# Editing an antibody Fv against RsfS

The target was ribosomal silencing factor RsfS from Chloroflexota, possibly a single domain of it. RsfS proteins bind the large ribosomal subunit and keep it from joining the small one.

Target sequence: MLEHINNTTNNSASDAARLTLDVASEKNATDIILMDMRSVCSFTDYFVVATAESRRQMQALVDDIDDTLRKLGTKPNHIEGTTEGGWILLDYVDFIVHVFSPEERDNYQIERYWRNAPVIFKIQ

Starting antibody Fv: VH: QVQLQQPGAELVKPGTSMKLSCKASGYTSTHAQIHWVKQRPGQGLEWIGMINFEYEYAKYNENFKSKATLTVDKSSSTAYMQFSSLTSEDSAVYYCVRDFNVGGSRGGYVSYWGQGTTLTVSS VL: DIVLTQSPASLAVSLGQRATISCRASESANVFGVTVMHWYQQKPGQPPKLLIFRTSNLQSGIPVRFSGSGSRTDFTLTINPVEADDVATYYCHQEDFLSSTFGSGTKLEIK

The predicted pose of the binder on its target:
Amino acid sequence: MLEHINNTTNNSASDAARLTLDVASEKNATDIILMDMRSVCSFTDYFVVATAESRRQMQALVDDIDDTLRKLGTKPNHIEGTTEGGWILLDYVDFIVHVFSPEERDNYQIERYWRNAPVIFKIQ
Amino acid sequence: QVQLQQPGAELVKPGTSMKLSCKASGYTSTHAQIHWVKQRPGQGLEWIGMINFEYEYAKYNENFKSKATLTVDKSSSTAYMQFSSLTSEDSAVYYCVRDFNVGGSRGGYVSYWGQGTTLTVSS
Amino acid sequence: DIVLTQSPASLAVSLGQRATISCRASESANVFGVTVMHWYQQKPGQPPKLLIFRTSNLQSGIPVRFSGSGSRTDFTLTINPVEADDVATYYCHQEDFLSSTFGSGTKLEIK
């Protein structure tokens, strides 16, 4: 069940970021959030953050996000990280997707680090 | 579209406190960050800090935390940098800068610079 | 604190030749993996003008003879061919969440 909190915008980066949330939810990722980064940095507009419980799930999620967005004409500027490292980043310039293992999600606490950024959506 | 208006020059005595202004026009929504940059004559660029108009929180270069305080006045769309105590080392051009990612369909970047205020600290 | 070291400090290039300016960061991108490197041109008495954003993206209105490349700690601005209007000082600029840093600058002249 999606939880609407804070400001919502209507633009193609917001739509692509929201679609990424849907893909993550369909792949049974957990702790899925969409953060509005525009108030706290100048280099991107949104963060999508999700937790994948296994290396296999993490790779499948990353592949499905990449495939889904490419079919809509959106490809990443670059992809960083590995399933072995427990963190993969997909940089779409206008938004950035972070996929963590549970251990690395707890280690980095990315939403606490960026606590001043409004959270637009949250899926537990 | 977005313009940043700064006074052209300021002449002040050492030991005084003063406030440089930067009036933003042509934009009032998200991405409300104003950066401040120092450039001494014939020298490079130094980032001083950033303040967000919307949330009024600021970040500073460690080298400037004791020298400068950044504030905003939302009603006048004006950012300020206040000096704690001026010395000749503070003589420089000071720029205000508005950087932001242009999200959505364009995927670009915007970097608007004021024309700069030349501050001269002279006894 | 990231330090950006530009080389060379000054460069003299014949019209029509290639100019290459390097920028080296003292640290790679932070833990979040995003490196935000920009290139600016500054002429005397003027504020800096953005040329290249996010390593290699050409800003609107900038001639295609300007290009950027690099990754992690090593970045390059290339001007090819050099024209008389390119006499200026060039700065690399890196930002992250916590801070923003400019390179030491490279002065380009025509020989």
């Amino acid at each position: 069940m999606l939880e609407h909190i804070n400001n919502t915008t209507n633009n193609s980066a917001s739509d692509a970021a929201r679609l990424t949330l849907d893909v993550a939810s369909e792949k049974n990722a957990t702790d899925i959030i969409l953060m509005d980064m525009r108030s706290v940095c100048s280099f991107t507009d949104y963060f999508v953050v999700a937790t994948a419980e296994s290396r296999r799930q993490m790779q499948a999620l990353v592949d499905d996000i990449d495939d889904t967005l490419r079919k809509l004409g959106t490809k990443p500027n670059h992809i960083e990280g590995t399933t072995e490292g427990g963190w993969i980043l997909l940089d779409y310039v206008d938004f950035i997707v972070h996929v963590f293992s549970p251990e690395e999600r707890d280690n980095y606490q990315i939403e606490r680090y960026w606590r001043n950024a409004p959270v637009i959506f949250k899926i537990q | 579209q977005v313009q940043l208006q700064q006074p052209g020059a300021e002449l002040v005595k050492p030991g005084t406190s003063m406030k440089l202004s930067c009036k933003a026009s042509g934009y009032t929504s998200t991405h409300a960050q104003i950066h401040w940059v120092k450039q001494r004559p014939g020298q490079g660029l130094e980032w001083i800090g950033m303040i967000n108009f919307e949330y009024e929180y600021a970040k500073y270069n460690e080298n400037f935390k004791s020298k400068a305080t950044l504030t905003v006045d939302k009603s006048s769309s004006t950012a300020y940098m206040q000096f704690s105590s001026l010395t000749s080392e503070d003589s420089a051009v000071y720029y205000c800068v508005r950087d932001f990612n242009v999200g959505g369909s364009r995927g670009g970047y915007v970097s608007y610079w004021g024309q700069g205020t030349t501050l001269t600290v002279s006894s | 604190d990231i330090v950006l070291t530009q080389s060379p400090a000054s460069l003299a290039v014949s019209l029509g030749q290639r100019a290459t300016i390097s920028c080296r960061a003292s640290e790679s991108a932070n833990v979040f993996g995003v490196t935000v490197m920009h290139w600016y041109q500054q002429k005397p008495g003027q504020p800096p003008k953005l040329l290249i954003f996010r390593t290699s993206n050409l800003q609107s209105g900038i001639p295609v003879r300007f290009s950027g490349s690099g990754s992690r700690t090593d970045f390059t601005l290339t001007i090819n061919p050099v024209e008389a209007d390119d006499v200026a000082t060039y700065y690399c600029h890196q930002e992250d969440f916590l801070s923003s840093t400019f390179g030491s600058g490279t002065k380009l002249e025509i020989k």

The site spanned loops, strands and helices, including the loop from Arg38 to Asp45, the stretch from Trp87 to His98 and the region from Tyr108 to Pro118. Numbering runs sequentially along each chain. Binder residues are marked VH or VL, and unmarked residues belong to the target.

All structures and changes in binding were computed, and none was measured. Each mutant was made from the best design so far, called the working design, and compared with it.

## 1. VH Tyr57→Arg / VL Gly33→Pro

These edits fell in CDR-H2 and CDR-L1. The starting design could not be placed reliably on the target, so neither old residue had known partners.

The predicted outcome for binding was a decline, and the edits were dropped. The mutant could not be placed either, leaving no contacts to explain the result.

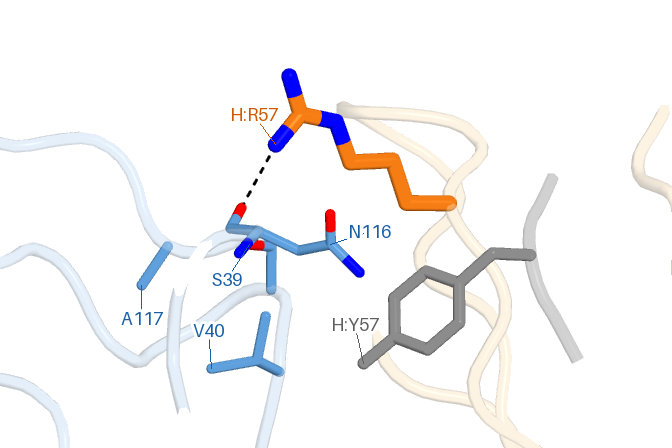
VH Tyr57→Arg near Ser39, Val40 and Asn116, with the old side chain gray, the new one orange and target residues blue. Only one of the repeated predictions is pictured each time, with dashes for its possible hydrogen bonds; the discussion ignores those that don't recur across predictions.

## 2. VH Gln33→Ile / VH Ser105→His

Two polar residues, in CDR-H1 and CDR-H3, were replaced while their contacts were still unknown.

The computed effect on binding was strongly favorable, and both edits were kept. A credible pose emerged, with VH Ile33 against Val40 and Cys41. VH His105 lay against Thr74 and Lys75, hydrogen-bonding to the latter's backbone. Isoleucine plausibly suited its nonpolar partners better than glutamine would, though either edit could have driven the gain.

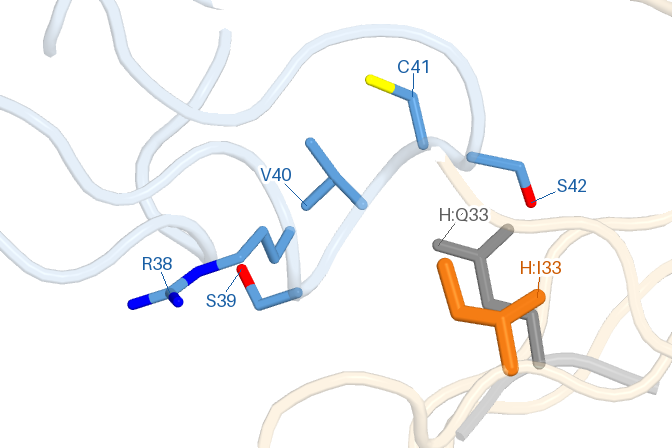
VH Gln33→Ile beside Ser39, Val40 and Cys41.

## 3. VL Phe32→Asp / VL Glu95→Asp

VL Phe32 had nestled among Tyr108, Ile110, Tyr113 and Trp114, while VL Glu95 had rested against Phe43.

Predicted binding went sharply downward, and the pair was discarded. The pose became uncertain. Burying a charge in a largely aromatic patch was probably costly, and the shorter VL Asp95 may also have fallen short of Phe43.

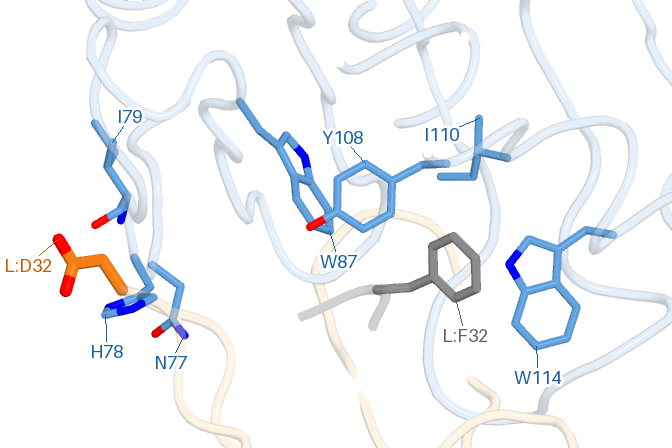
VL Phe32→Asp, laid onto the earlier pose, near Trp87, Tyr108, Ile110 and Trp114.

## 4. VH Tyr55→Phe / VH Tyr57→His

In CDR-H2, VH Tyr55 had touched Ser39, and VH Tyr57 had touched Asn116.

This mutant was predicted to associate far less readily than the working design and was set aside. It had no dependable pose. Both edits removed a hydroxyl near a polar partner, but neither tyrosine had shown a hydrogen bond, so the contacts did not explain so large a loss.

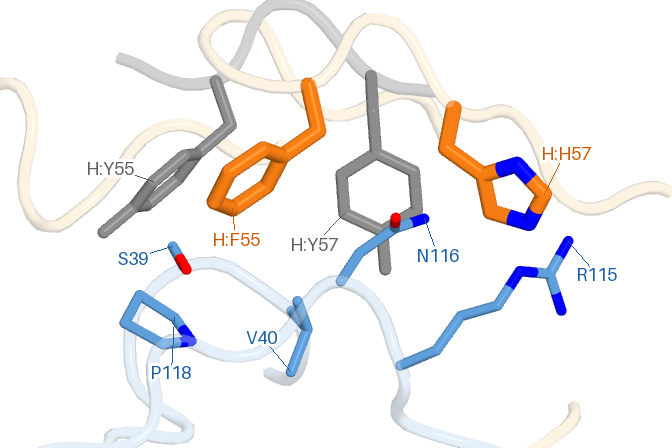
VH Tyr55→Phe / VH Tyr57→His near Ser39, Asn116 and Pro118.

## 5. VH Ile33→Val / VH Asn101→His / VL Val34→Met

VH Ile33 had covered Val40 and Cys41, and VL Val34 had met Leu89 and Ile96. VH Asn101 had hydrogen-bonded to Asp45 and Asp94, and to Ser42 backbone to backbone.

The modelled outcome was a steep decline, so none was kept. The binder could no longer be placed with confidence. Two nonpolar contacts and a polar network had been disturbed together, and no single edit could be blamed.

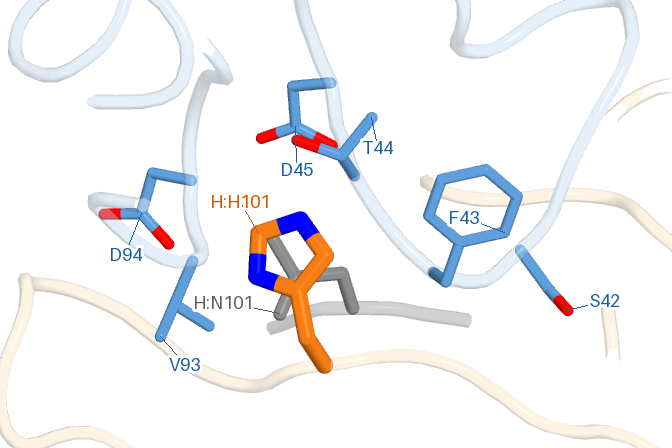
VH Asn101→His among Ser42, Asp45 and Asp94.

## 6. VH His31→Tyr / VH Asn101→Phe / VL Ala29→Val

VH Asn101 had held its hydrogen bonds to Ser42, Asp45 and Asp94. Neither VH His31 nor VL Ala29 had touched the target consistently.

The predicted effect on binding was favorable, and all three edits were carried forward. VH Phe101 spread across Phe43, Thr44, Asp45, Val93 and Asp94, while VH Tyr31 reached Arg38. VL Val29 stayed clear of the target. Elsewhere, VL Arg54 gained a salt bridge to Asp91, and VL Val31 traded Tyr108 for Phe43 and Trp114. Broader packing may have outweighed the lost hydrogen bonds.

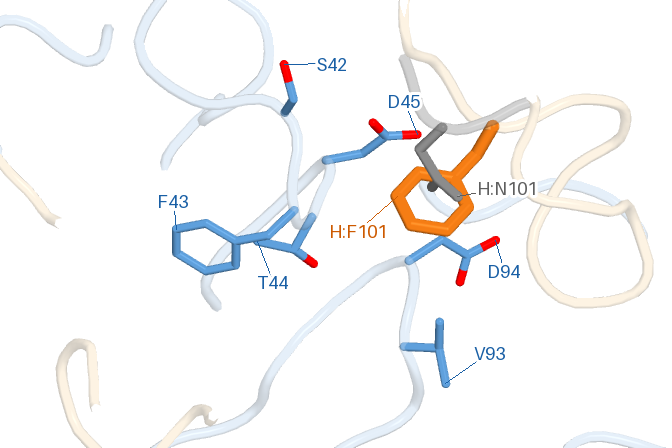
VH Asn101→Phe among Phe43, Thr44, Asp45, Val93 and Asp94.

## 7. VH Tyr109→Glu / VL Val36→Leu

VH Tyr109 had only grazed Ser42, and VL Val36 had sat against Phe43.

The computed direction for binding was steeply downward, and the edits were dropped. No reliable pose remained. Leucine may have crowded Phe43, or glutamate may have been unwelcome near a site already bearing Asp45 and Asp94.

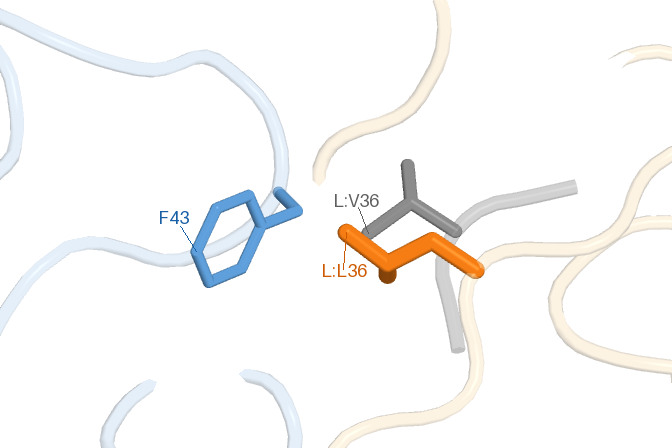
VL Val36→Leu beside Phe43.

## 8. VH Tyr57→Phe / VH Phe100→Gln

VH Tyr57 had lain against Val40 and Asn116. VH Phe100 had no lasting target partner.

The mutant was expected to bind much less readily and was discarded. VH Phe57 kept both contacts, and VH Gln100 reached Ser42. However, VH Ile33 lost Ser39 and Val40, and VH Asn52 lost its hydrogen bond to the Ser39 backbone. The ring of VH Phe100 may have supported the binder's loops from within.

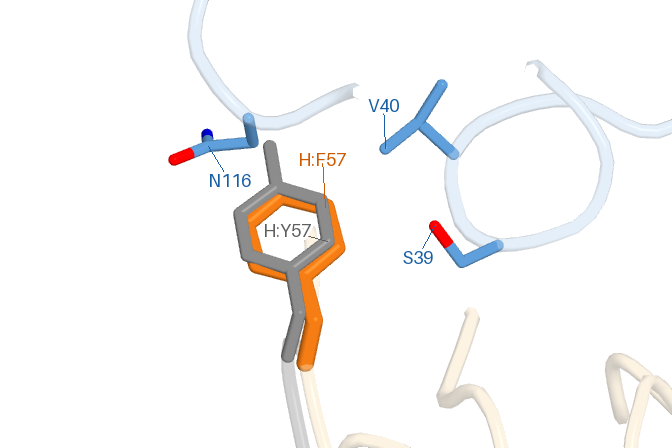
VH Tyr57→Phe near Ser39, Val40 and Asn116.

## 9. VH Ile33→Leu / VL Phe97→Gly

VH Ile33 had contacted Ser39, Val40 and Cys41, while VL Phe97 had leaned on Tyr113 and Trp114.

The predicted outcome was an improvement, and both edits joined the working design. VH Leu33 held Ser39 and Cys41, and VL Gly97 just brushed Val40, Cys41 and Trp114. VL Asp96 gained a backbone hydrogen bond to Tyr113, which VL Leu98 now touched too. Removing the ring perhaps let CDR-L3 settle closer, although the leucine's share was not isolated.

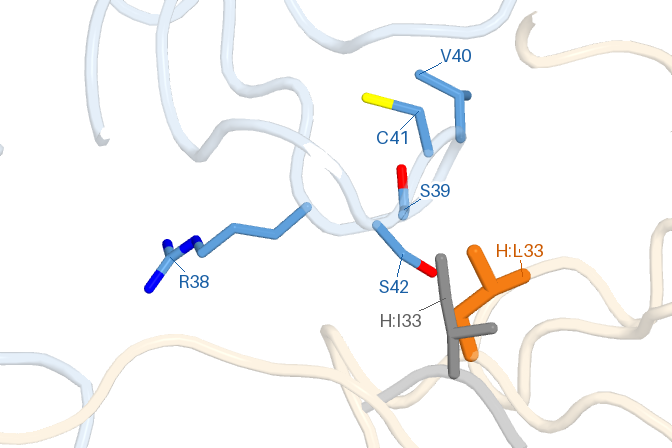
VH Ile33→Leu beside Ser39, Val40 and Cys41.

## 10. VH Tyr31→Trp / VH Tyr109→Ala

VH Tyr31 had touched Asp36 and Arg38. VH Tyr109 had by now formed a hydrogen bond to the Ser42 backbone.

The computed effect was strongly unfavorable, and neither edit was kept. VH Trp31 retained only Arg38, VH Ala109 had no stable contact, and VH Phe101 gained Ser42 but lost Asp94. Losing the tyrosine's bulk and hydrogen bond at VH position 109 was a plausible cause.

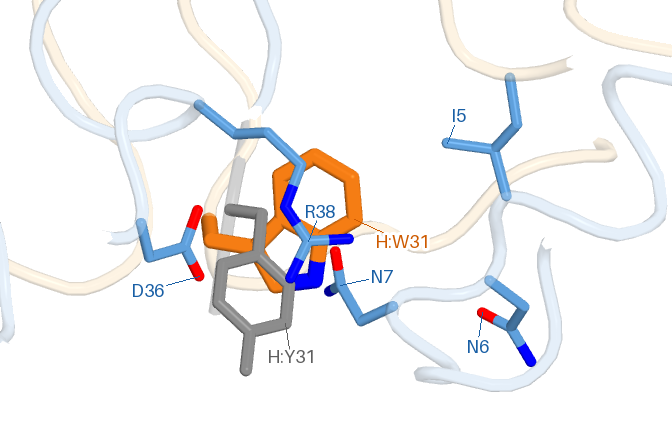
VH Tyr31→Trp near Asp36 and Arg38.

## 11. VL Asp96→Ile / VL Leu98→Phe

Both old residues had engaged Tyr113, VL Asp96 through a backbone hydrogen bond and VL Leu98 through packing.

Predicted binding moved downward, and the pair was set aside. VL Ile96 made no regular contact, VL Phe98 met Trp114 instead, and VL Glu95 lost Phe43. The added hydrophobic bulk apparently did not make up for releasing Tyr113.

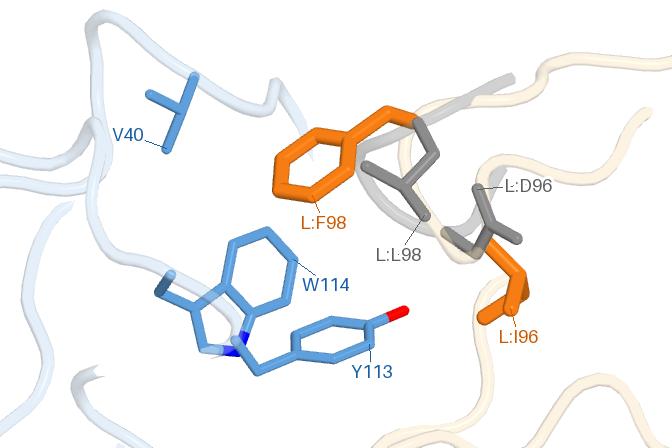
VL Asp96→Ile / VL Leu98→Phe near Tyr113 and Trp114.

## 12. VH Tyr55→Glu / VL Gly97→Pro

VH Tyr55 had skimmed Pro118, and VL Gly97 had lightly touched Val40, Cys41 and Trp114.

The mutant was predicted to associate less readily and was dropped. VH Glu55 found no steady partner. VL Pro97 pressed against Tyr113 and Trp114, but VL Asp96 and VL Leu98 both lost Tyr113. As with the earlier phenylalanine, direct packing at this position seemed to come at its neighbors' expense.

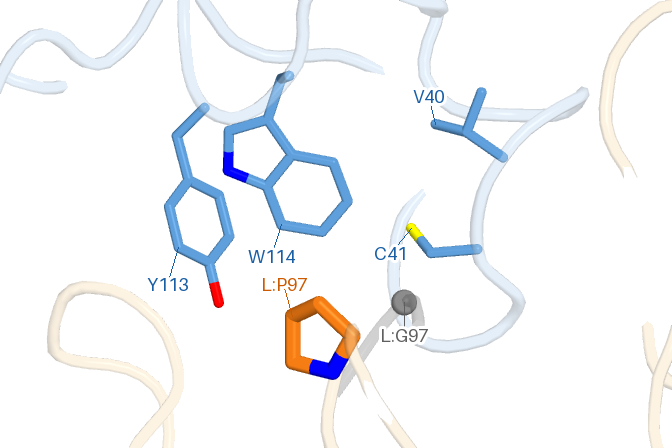
VL Gly97→Pro near Val40, Cys41, Tyr113 and Trp114.

## 13. VH Gly103→Gln / VL Asn57→Tyr

VH Gly103 had made no consistent contact, and VL Asn57 in CDR-L2 had scarcely reached Asn77.

The modelled outcome for binding was an improvement, and both edits were kept. VL Tyr57 lay against Asn77 and hydrogen-bonded to it, probably helped by its longer reach. VH Gln103 stayed off the target, but nearby VH Arg106 gained Asn11, Ser12 and Ala13, so a change in CDR-H3 shape may also have contributed.

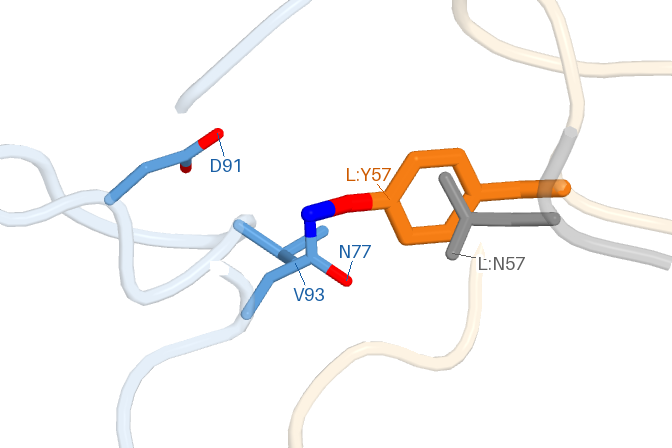
VL Asn57→Tyr near Asn77, Asp91 and Val93.

## 14. VH Phe100→Gln / VH Tyr109→Glu

VH Phe100 had remained off the target, while VH Tyr109 had rested on Ser42 and hydrogen-bonded to its backbone.

The predicted effect was strongly unfavorable, and the edits were discarded. The pose shifted, with VH Gln100 grazing Ile5 and Ser42 and VH Glu109 disengaged. VH Phe101 lost Thr44, Asp45 and Val93. Every mutant lacking either ring had fared much worse, suggesting that they braced CDR-H3, though neither was changed alone.

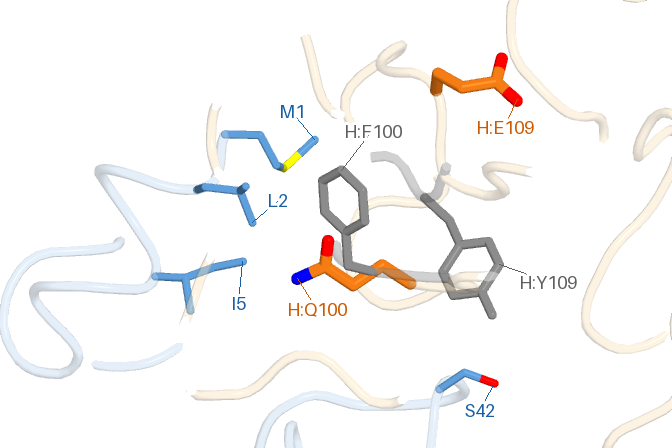
VH Phe100→Gln / VH Tyr109→Glu near Ile5 and Ser42, with the old binder laid onto the new pose.

## 15. VH Asp99→Thr / VH Gln103→Gly

VH Asp99 had made only slight contact with Ser42, and VH Gln103 had no regular partner.

The computed direction was downward, so the working design stood. VH Thr99 hydrogen-bonded to Ser42, and VH Gly103 brushed Asp45 and Asp94. But the pose moved: VH His35 lost its own bond to Ser42, VH Leu33 lost Ser39 and VH Arg106 lost Asn11. The new contacts evidently did not repay that rearrangement.

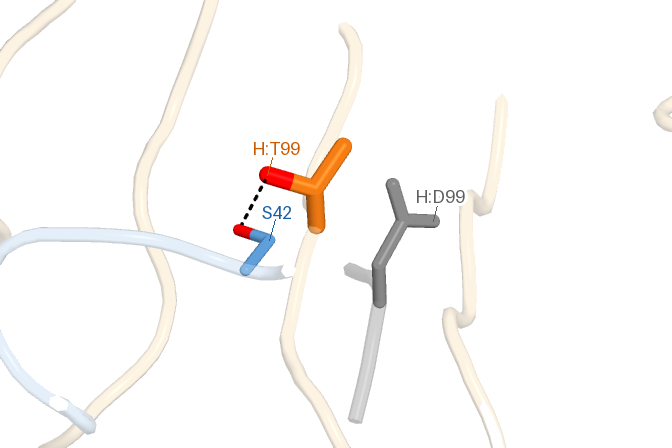
VH Asp99→Thr beside Ser42.

## 16. VH Leu33→Val / VH Arg106→Leu / VL Phe32→Val

VH Leu33 had covered Ser39 through Cys41, and VL Phe32 had sat among Trp87, Tyr108, Ile110, Tyr113 and Trp114. VH Arg106 had touched Asn11 through Ala13 and Phe95, with a hydrogen bond to Thr74 and a salt bridge to Asp94.

The mutant was expected to associate far less readily and was dropped. VH Val33 held only Ser39, and VH Leu106 met only Val93. VL Val32 touched Trp87, His98 and Ile110 but lost both tyrosines and Trp114. The smaller side chains probably underfilled their sites, and leucine could not pair with Asp94.

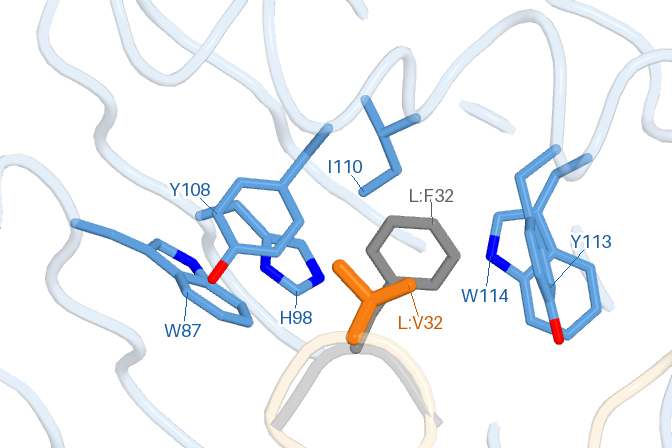
VL Phe32→Val among Trp87, His98, Tyr108, Ile110, Tyr113 and Trp114.

## 17. VH Tyr31→Asp / VH Phe101→Val

VH Tyr31 had rested against Arg38, and VH Phe101 had spanned Phe43 through Asp45, Val93 and Asp94.

The predicted outcome was a large decline, and neither edit was kept. VH Asp31 formed a salt bridge with Arg38, but VH Val101 no longer reached Asp45. VH Leu33, VH Asn52 and VH Arg106 also lost contacts. The new charge pair likely could not offset the looser fit.

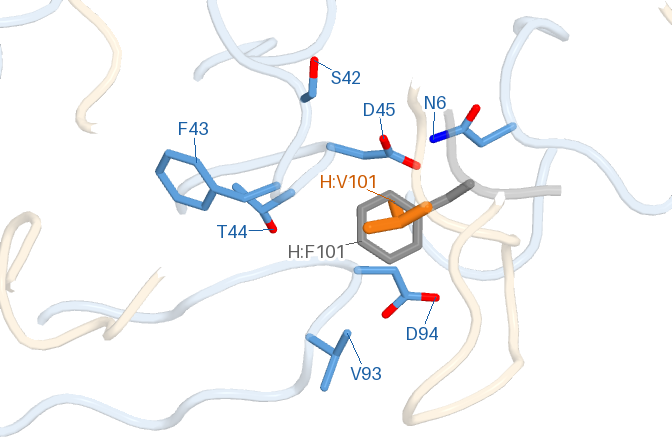
VH Phe101→Val among Phe43, Thr44, Asp45, Val93 and Asp94.

## What the predictions favored

The best design was mutant 13, which had a confidently modelled interface and far better predicted binding than the start. It had acquired VH Tyr31, VH Leu33, VH Phe101, VH Gln103, VH His105, VL Val29, VL Tyr57 and VL Gly97.

Final sequence: VH: QVQLQQPGAELVKPGTSMKLSCKASGYTSTYALIHWVKQRPGQGLEWIGMINFEYEYAKYNENFKSKATLTVDKSSSTAYMQFSSLTSEDSAVYYCVRDFFVQGHRGGYVSYWGQGTTLTVSS VL: DIVLTQSPASLAVSLGQRATISCRASESVNVFGVTVMHWYQQKPGQPPKLLIFRTSYLQSGIPVRFSGSGSRTDFTLTINPVEADDVATYYCHQEDGLSSTFGSGTKLEIK

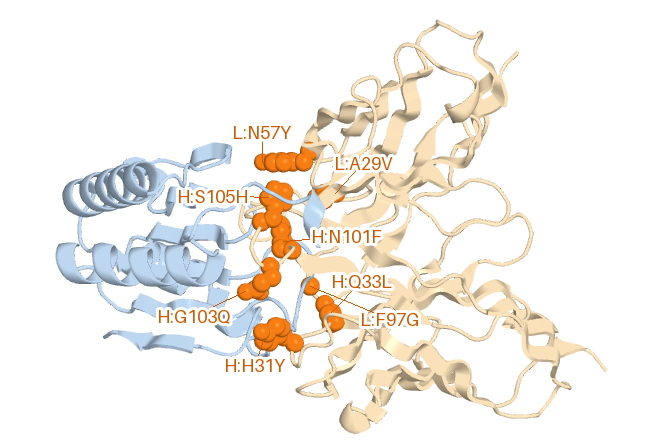
The final complex, with the target pale blue, the binder pale orange and side chains that differ from the start as orange spheres.

Because edits always came in groups, each preference is an inference. The predictions favored a close fit along the Arg38 to Asp45 loop: tyrosine at VH 31, leucine or isoleucine at VH 33, phenylalanine at VH 101, and hydrogen bonds to Ser42 from VH His35 and VH Tyr109. VL Val31, VL Val34, VL Val36 and VL Phe53 gave Phe43 nonpolar surroundings.

The patch around Trp87, Tyr113 and Trp114 suited a large aromatic at VL 32, with glycine at VL 97 apparently letting its neighbors reach Tyr113. Polar partners completed the interface: VH Arg106 for Asp94, VL Arg54 for Asp91 and VL Tyr57 for Asn77.

The predictions disfavored mutants that shrank or charged the main packing residues, or that replaced VH Tyr55, VH Tyr57, VH Phe100 or VH Tyr109. They also argued against gaining a local contact at the cost of the surrounding fit.